Q: The target is a TusA-related sulfurtransferase from Eubacteriales: MKKHVDARGLSCPEPVLLTRQVLQDQVIQEITVLVDNKVAVENITRIAENSNCQVKVTKQDSDFMLTLIKIK

The starting binder is a nanobody: QVQLVESGGGLVQAGGSLRLSCAASGFTFPPERMAWYRQAPGKQRELVAAIYPGYPPYYADFVKGRFTISRGNAKNTVYLQMNSLSVEDTAVYYCATSTSVGGIIGKAYWGQGTQVTVSS

Here is the predicted structure of the unmutated complex.
């Protein structure tokens, strides 16, 4: 199952909080997170890797989309 | 068409209390996430507290148990009870909400803010 989170305009640490909450849901296998700053990209990447996820980052104009896929 | 209206700000002496309210309208479903942010002059806007469905409320470290976030029965209103206020709490407080449709948490909506001023 997939979940999408638009976290643009949110200050640290809310983009990470939302992402962590969705990662805890065992039914969710793929998460896309939209953020508007590199700090959020770095922090979300860190928690995803620590949670055994593959991370792909795609730049969309001045925004970033992170795709997190749980490994198993 | 979505509107957020904050109220309850004002001038209060240090040690005092205020209760902020945020009424959200124009949603088809109740907001998924509701949060309070604040911004003092010359500082970045910072998260104060947030309510997420199915999770305990989040509070920033500087809150130190002094504030409580809650939702009204209709779930389109969020409150922030602020106790033991100090001068460092002086800021414009903003309500922010996000909605969820079909497993998608959309971009946040923001209110215009309500001023809280704490005098010593």
């Amino acid at each position: 199952m997939k979940k999408h989170v638009d976290a643009r305009g949110l200050s640290c640490p809310e983009p990470v909080l939302l992402t962590r909450q969705v990662l805890q849901d065992q039914v969710i296998q793929e998460i896309t997170v939209l953020v508007d700053n590199k700090v959020a990209v770095e922090n979300i990447t860190r928690i995803a890797e620590n949670s055994n996820c593959q991370v792909k980052v795609t730049k969309q104009d001045s925004d970033f989309m992170l795709t997190l896929i749980k490994i198993k | 068409q979505v509107q957020l209206v904050e109220s309850g700000g004002g001038l209060v002496q240090a040690g005092g209390s205020l209760r902020l309210s945020c009424a959200a309208s124009g949603f088809t479903f109740p907001p998924e996430r509701m949060a309070w942010y604040r911004q003092a002059p010359g500082k970045q806007r910072e998260l104060v507290a947030a309510i997420y469905p199915g999770y305990p409320p989040y509070y920033a470290d500087f809150v130190k148990g002094r504030f409580t976030i809650s939702r009204g029965n209709a779930k389109n209103t969020v409150y922030l009870q602020m106790n033991s206020l100090s001068v460092e709490d002086t800021a414009v407080y903003y309500c922010a909400t996000s909605t969820s449709v079909g497993g998608i948490i959309g971009k946040a909506y923001w209110g215009q803010g309500t001023q809280v001023t704490v005098s010593s």

How does it sit on the target?

A: Every structure and every verdict on binding here comes from computation, not experiment. Numbering is sequential along each chain, with no antibody scheme.

The binder surrounds target E14, a helix residue, with a salt bridge from R33, hydrogen bonds from Y37 and Y52, and contact from L47. In CDR2, Y55 meets target Q21, while Y58 lies against target P13 and L17. CDR3 runs along a target strand, where the backbone of binder I105 hydrogen-bonds to that of target H4 and D6.

Q: What happens with the binder mutations A50→R and Y55→W in CDR2, plus I105→V in CDR3?

A: Predicted binding is far weaker, and the variant cannot be placed reliably. Binder A50 only grazes target E14, so arginine might crowd that site, while valine offers less surface to target K3 and V5. No single mutation can be blamed.

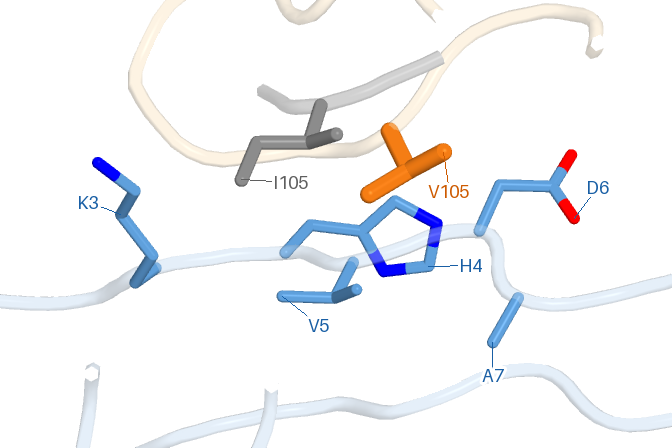
I105→V overlaid on the starting pose near target K3, H4 and V5, with the old side chain gray, the new one orange and target residues blue. Dashes in these pictures mark polar contacts in a single prediction; some don't hold up in repeat predictions, and the text doesn't count them.

Q: What about I104→Y in CDR3?

A: It is predicted to be neutral. Either side chain rests against target H4, and the ring finds no additional partner. The starting design remains the current lead.

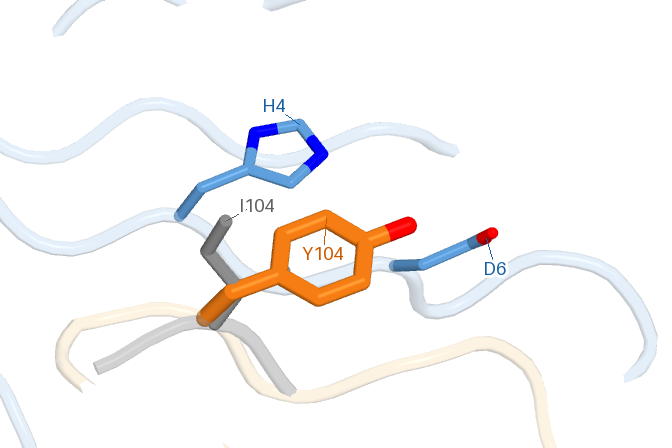
I104→Y beside target H4 and D6.

Q: And R33→K in CDR1, with Y55→F, I104→L and K107→F?

A: This is a much poorer predicted binder, with no dependable pose. Lysine keeps the charge but may not reproduce arginine's broad, forked grip on target E14. The other mutated positions touch target Q21, H4 and D6, so the cause stays open.

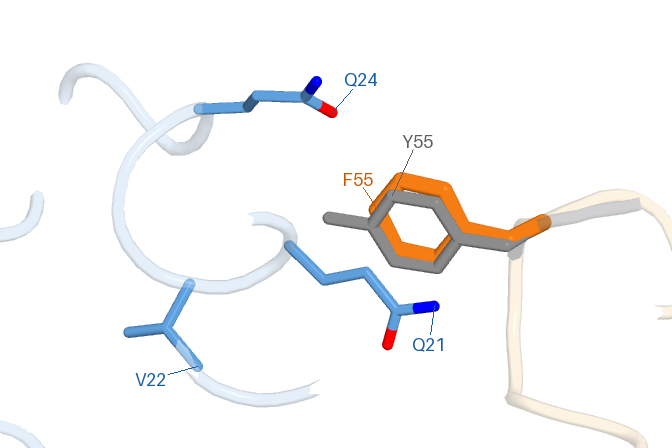
Y55→F overlaid on the earlier pose near target Q21, V22 and Q24.

Q: What does I105→L do alone?

A: It is predicted to boost binding, and this variant becomes the current lead. The backbone bonds to target H4 and D6 persist, while the side chain shifts from target K3 and V5 to V5 and L18. Leucine branches farther from the backbone, which probably suits this hydrophobic patch between strand and helix.

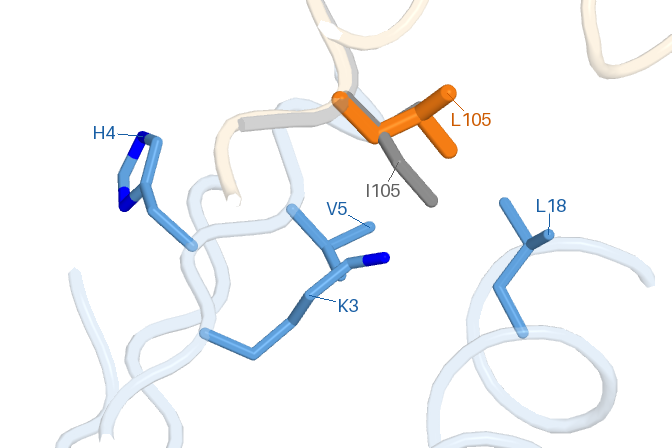
I105→L among target K3, H4, V5 and L18.

Q: Suppose that lead takes Y55→F, S100→A, L105→I and G106→Y?

A: The set is predicted to be strongly deleterious. The backbone bonds to target H4 and D6 pass from binder position 105 to Y106, leaving I105 with only a faint contact. Binder G103 loses its bond to target H4, and binder K107 leaves target R8. CDR3 seems to slip along the strand, and extra helix contacts from binder F55 and Y52 do not compensate.

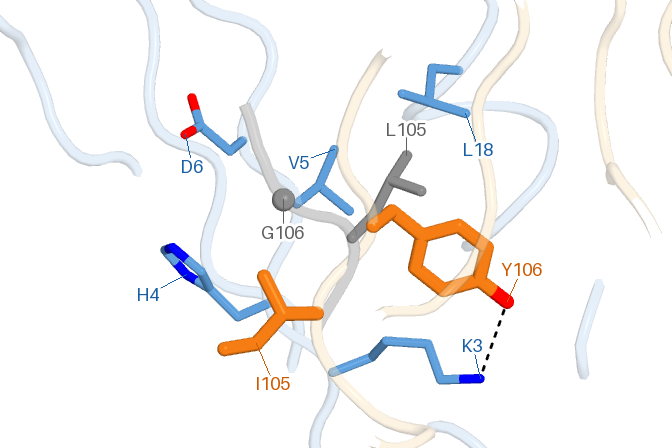
L105→I and G106→Y with target K3, H4, V5, D6 and L18.

Q: How does Y58→I in CDR2 fare?

A: It is predicted to diminish binding sharply, leaving no trustworthy pose. The tyrosine ring covers target P13 and L17. Aromatic faces stack well against proline, and a shorter, branched side chain probably cannot cover the same surface.

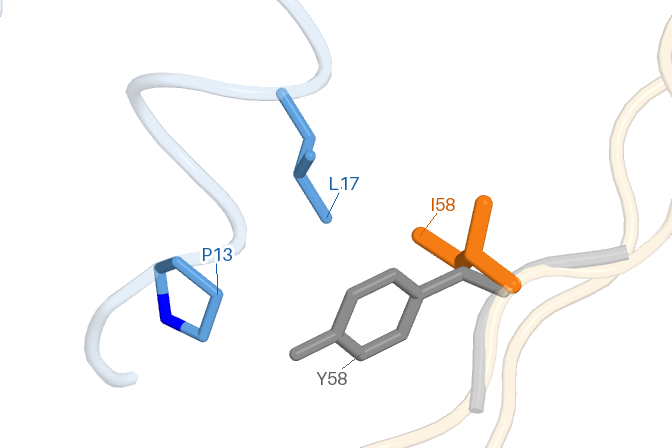
Y58→I overlaid on the earlier pose beside target P13 and L17.

Q: What about I104→Y now that the binder carries L105?

A: Predicted binding is again essentially unchanged. Tyrosine takes over isoleucine's contact with target H4, and the current lead keeps I104.

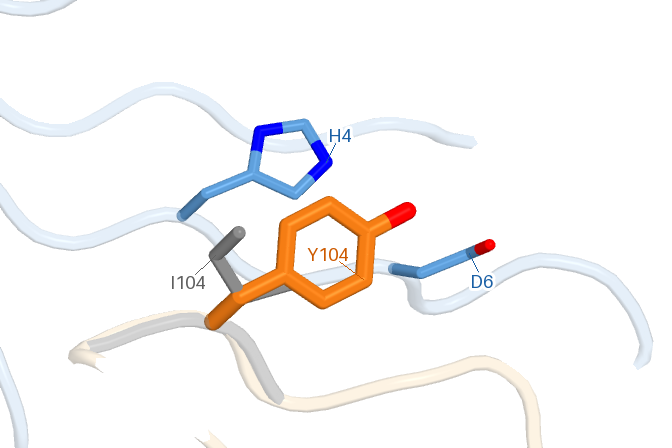
I104→Y next to target H4 and D6.

Q: What comes of Y55→F, S100→T, L105→N and G106→K?

A: Predicted binding is much weaker. Binder N105 keeps the backbone bond to target H4 but loses the one to D6, along with the contacts to V5 and L18. Binder G103 also lets go of target H4. Polar asparagine plausibly suits the hydrophobic patch poorly, though its effect is not isolated.

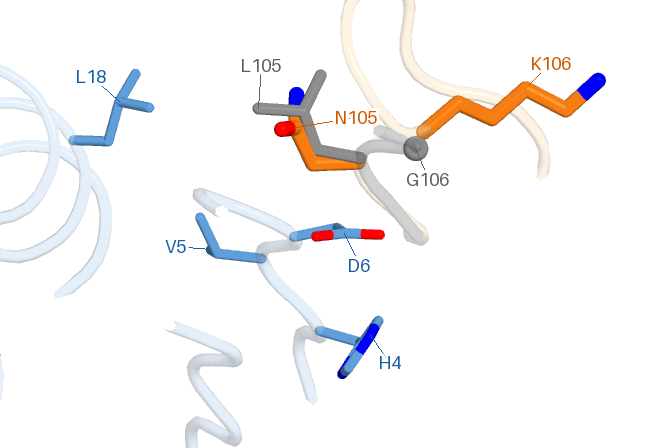
L105→N and G106→K near target H4, V5, D6 and L18.

Q: And P31→I in CDR1 and P53→S in CDR2, with Y55→F and I104→Y?

A: This is a better predicted binder, and all four mutations enter the current lead. The contacts do not explain why. Binder positions 31 and 53 make no lasting target contact before or after, F55 stays against target Q21 but loses tyrosine's hydrogen bond, and Y104 still meets target H4. Replacing the prolines might let the loops settle differently, but that is conjecture.

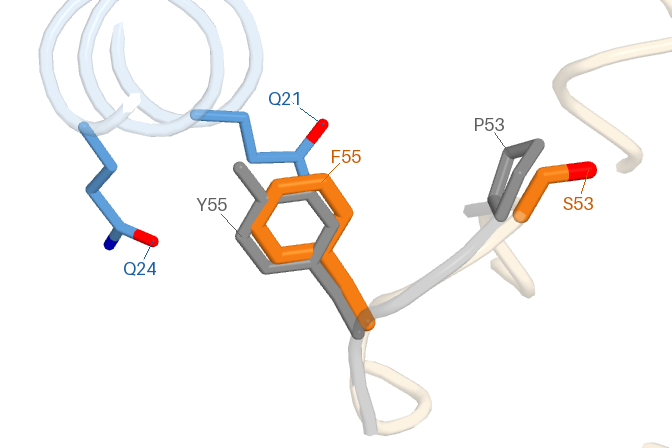
Y55→F and P53→S with target Q21 and Q24.

Q: What follows from R33→T, Y52→L, Y104→A and L105→I?

A: They are predicted to diminish binding greatly, and no clear pose emerges. Threonine cannot form binder R33's salt bridge to target E14, and leucine lacks the hydroxyl that binder Y52 offers it. Stripping that carboxylate of partners is a likely cause, though CDR3 changes too.

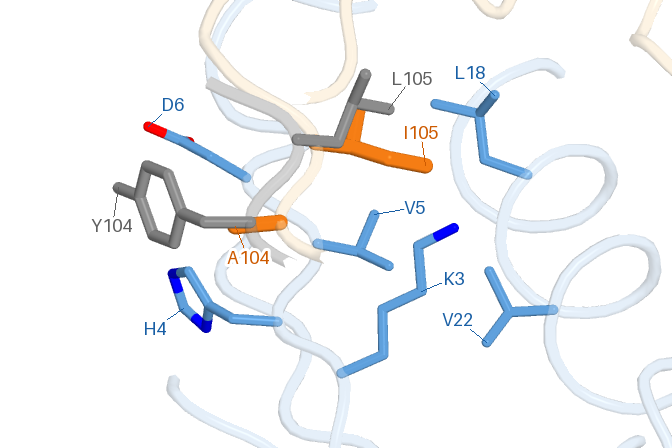
L105→I and Y104→A near target H4, V5, D6 and L18.

Q: How about R33→T with Y52→W, G103→F and Y104→N?

A: This too is a far poorer predicted binder, with uncertain placement. The salt bridge to target E14 is again impossible, and tryptophan may not match tyrosine's hydrogen-bond geometry. A bulky ring replacing binder G103 could also disturb its backbone bond to target H4.

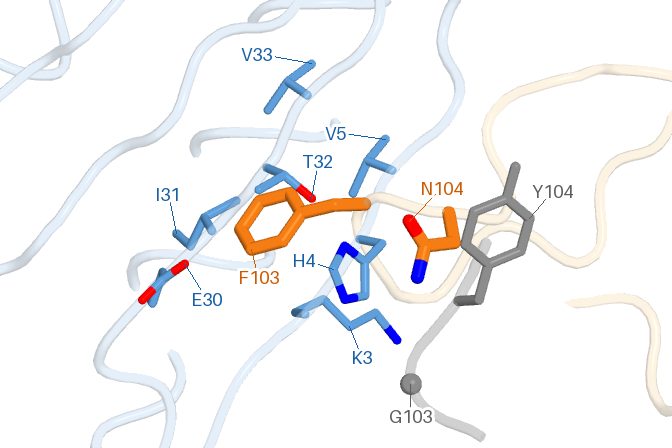
G103→F and Y104→N overlaid on the earlier pose near target K3, H4, V5 and E30 to V33.

Q: What of A35→R in CDR1, with Y104→T and L105→V?

A: Predicted binding is far weaker, with no reliable pose to inspect. Binder A35 just brushes target E14, so arginine may lack room despite its complementary charge. The smaller CDR3 side chains may also cover target H4, V5 and L18 less well.

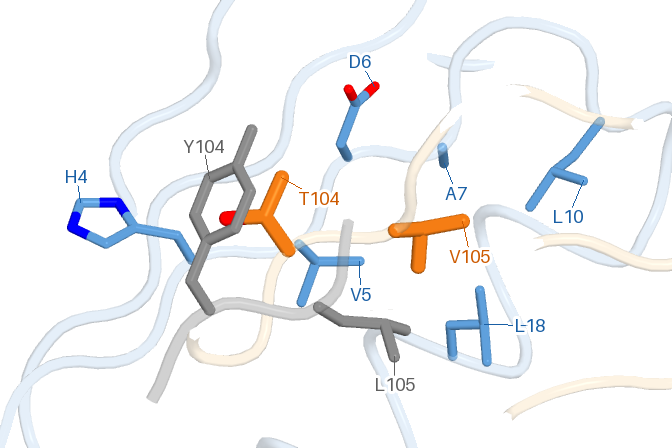
L105→V and Y104→T near target H4, V5, D6 and L18.

Q: What do Y58→W, G103→S and G106→R do?

A: Together they are predicted to be beneficial, and all pass into the current lead. The partners stay the same: binder W58 covers target P13 and L17, binder S103 keeps the backbone bond to target H4, and binder R106 only skims target D6. A broader ring or a less flexible CDR3 might help, but neither is tested separately.

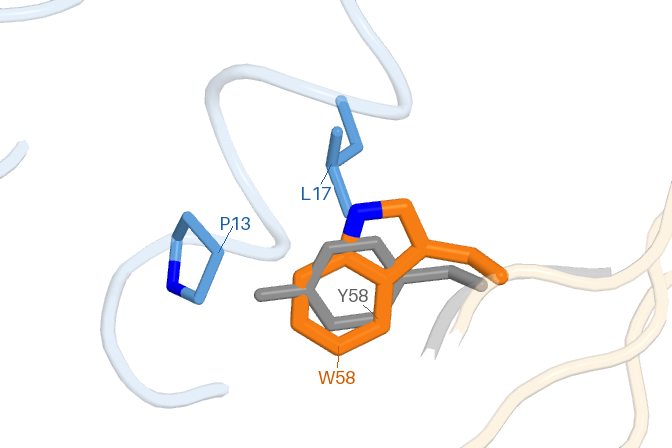
Y58→W against target P13 and L17.

Q: And F55→R, Y104→K, L105→F and A108→V?

A: The combination is predicted to be highly deleterious, and its pose is unresolved. Flexible, positive side chains replace the rings against target Q21 and H4, and phenylalanine may fit poorly by target V5 and L18. Binder A108 hardly reaches target L10, and valine's effect there is unknown.

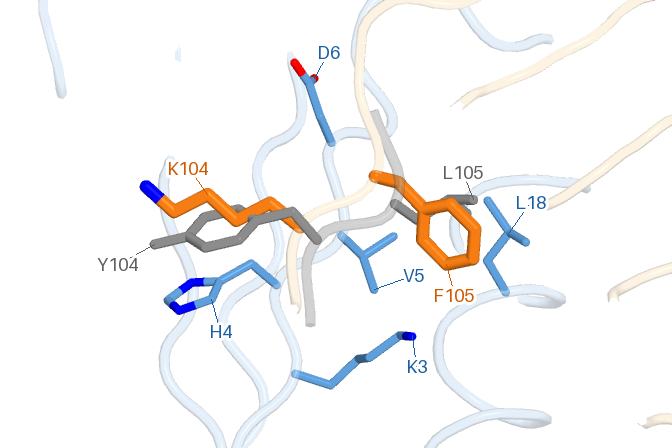
L105→F and Y104→K among target K3, H4, V5, D6 and L18.

Q: What does L105→I do by itself in this lead?

A: Predicted binding is weaker, so leucine stays. Isoleucine keeps the backbone bonds and touches target K3, V5 and L18, but binder W110 loses contact with target L10. Reaching L18 is therefore not enough on its own. Branching close to the backbone may subtly alter how the loop sits.

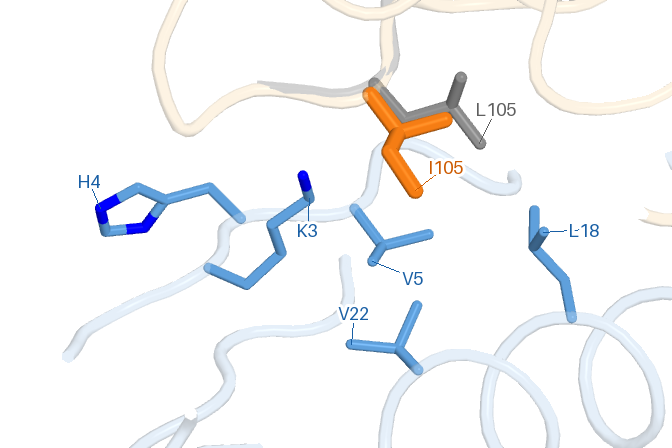
L105→I with target K3, H4, V5, L18 and V22.

Q: What about R33→I, Y52→T, S103→W and K107→W?

A: The variant is a much poorer predicted binder and has no convincing pose. Shorter side chains replace binder R33 and Y52, probably depriving target E14 of polar partners. The tryptophans add bulk at positions that meet target H4, D6 and R8, which may also contribute.

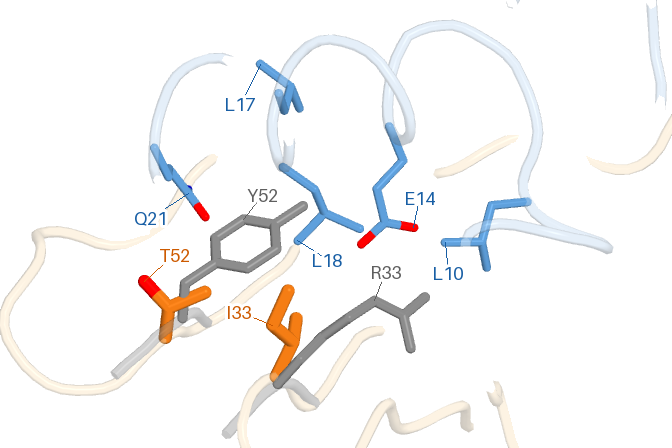
R33→I and Y52→T overlaid on the earlier pose near target L10, E14, L18 and Q21.

Q: Which design comes out best overall?

A: The lead carrying P31→I, P53→S, Y55→F, Y58→W, G103→S, I104→Y, I105→L and G106→R. Its predicted binding is far stronger than the starting design's, and its interface is modelled with confidence.

Its sequence is: QVQLVESGGGLVQAGGSLRLSCAASGFTFPIERMAWYRQAPGKQRELVAAIYSGFPPWYADFVKGRFTISRGNAKNTVYLQMNSLSVEDTAVYYCATSTSVGSYLRKAYWGQGTQVTVSS

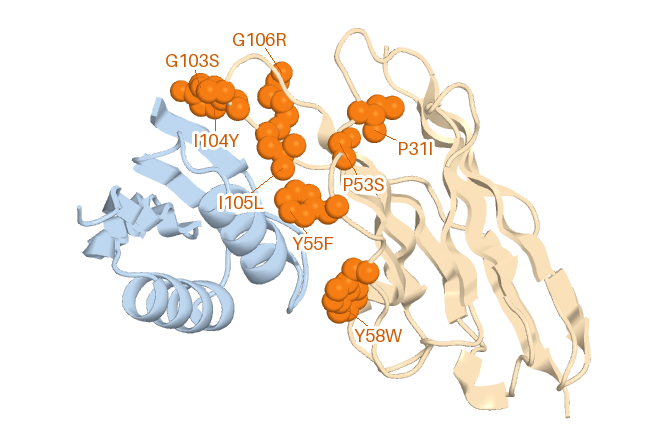
The whole final complex, with the target pale blue, the binder pale orange and side chains that differ from the start as orange spheres.

Q: So what does this target want from a binder?

A: The predictions favor a polar cluster around target E14, with arginine at binder position 33 and tyrosines at 37 and 52. They favor a broad aromatic side chain at binder position 58, over target P13 and L17. They also favor a CDR3 whose backbone pairs with target H4 and D6, with leucine in preference to isoleucine at 105 against target V5 and L18. Framework residues R45, L47 and W110 add contacts, though no variant tests them.

There is some freedom elsewhere in the binder: position 104 accepts isoleucine or tyrosine, and 55 can do without its hydroxyl. The clearest things to avoid are the isoleucines at 58 and 105, each tested alone. Combined mutations also warn, less specifically, against replacing R33 or Y52, putting arginine in place of A35 or A50, adding large rings at 103, or shifting CDR3 along the target strand.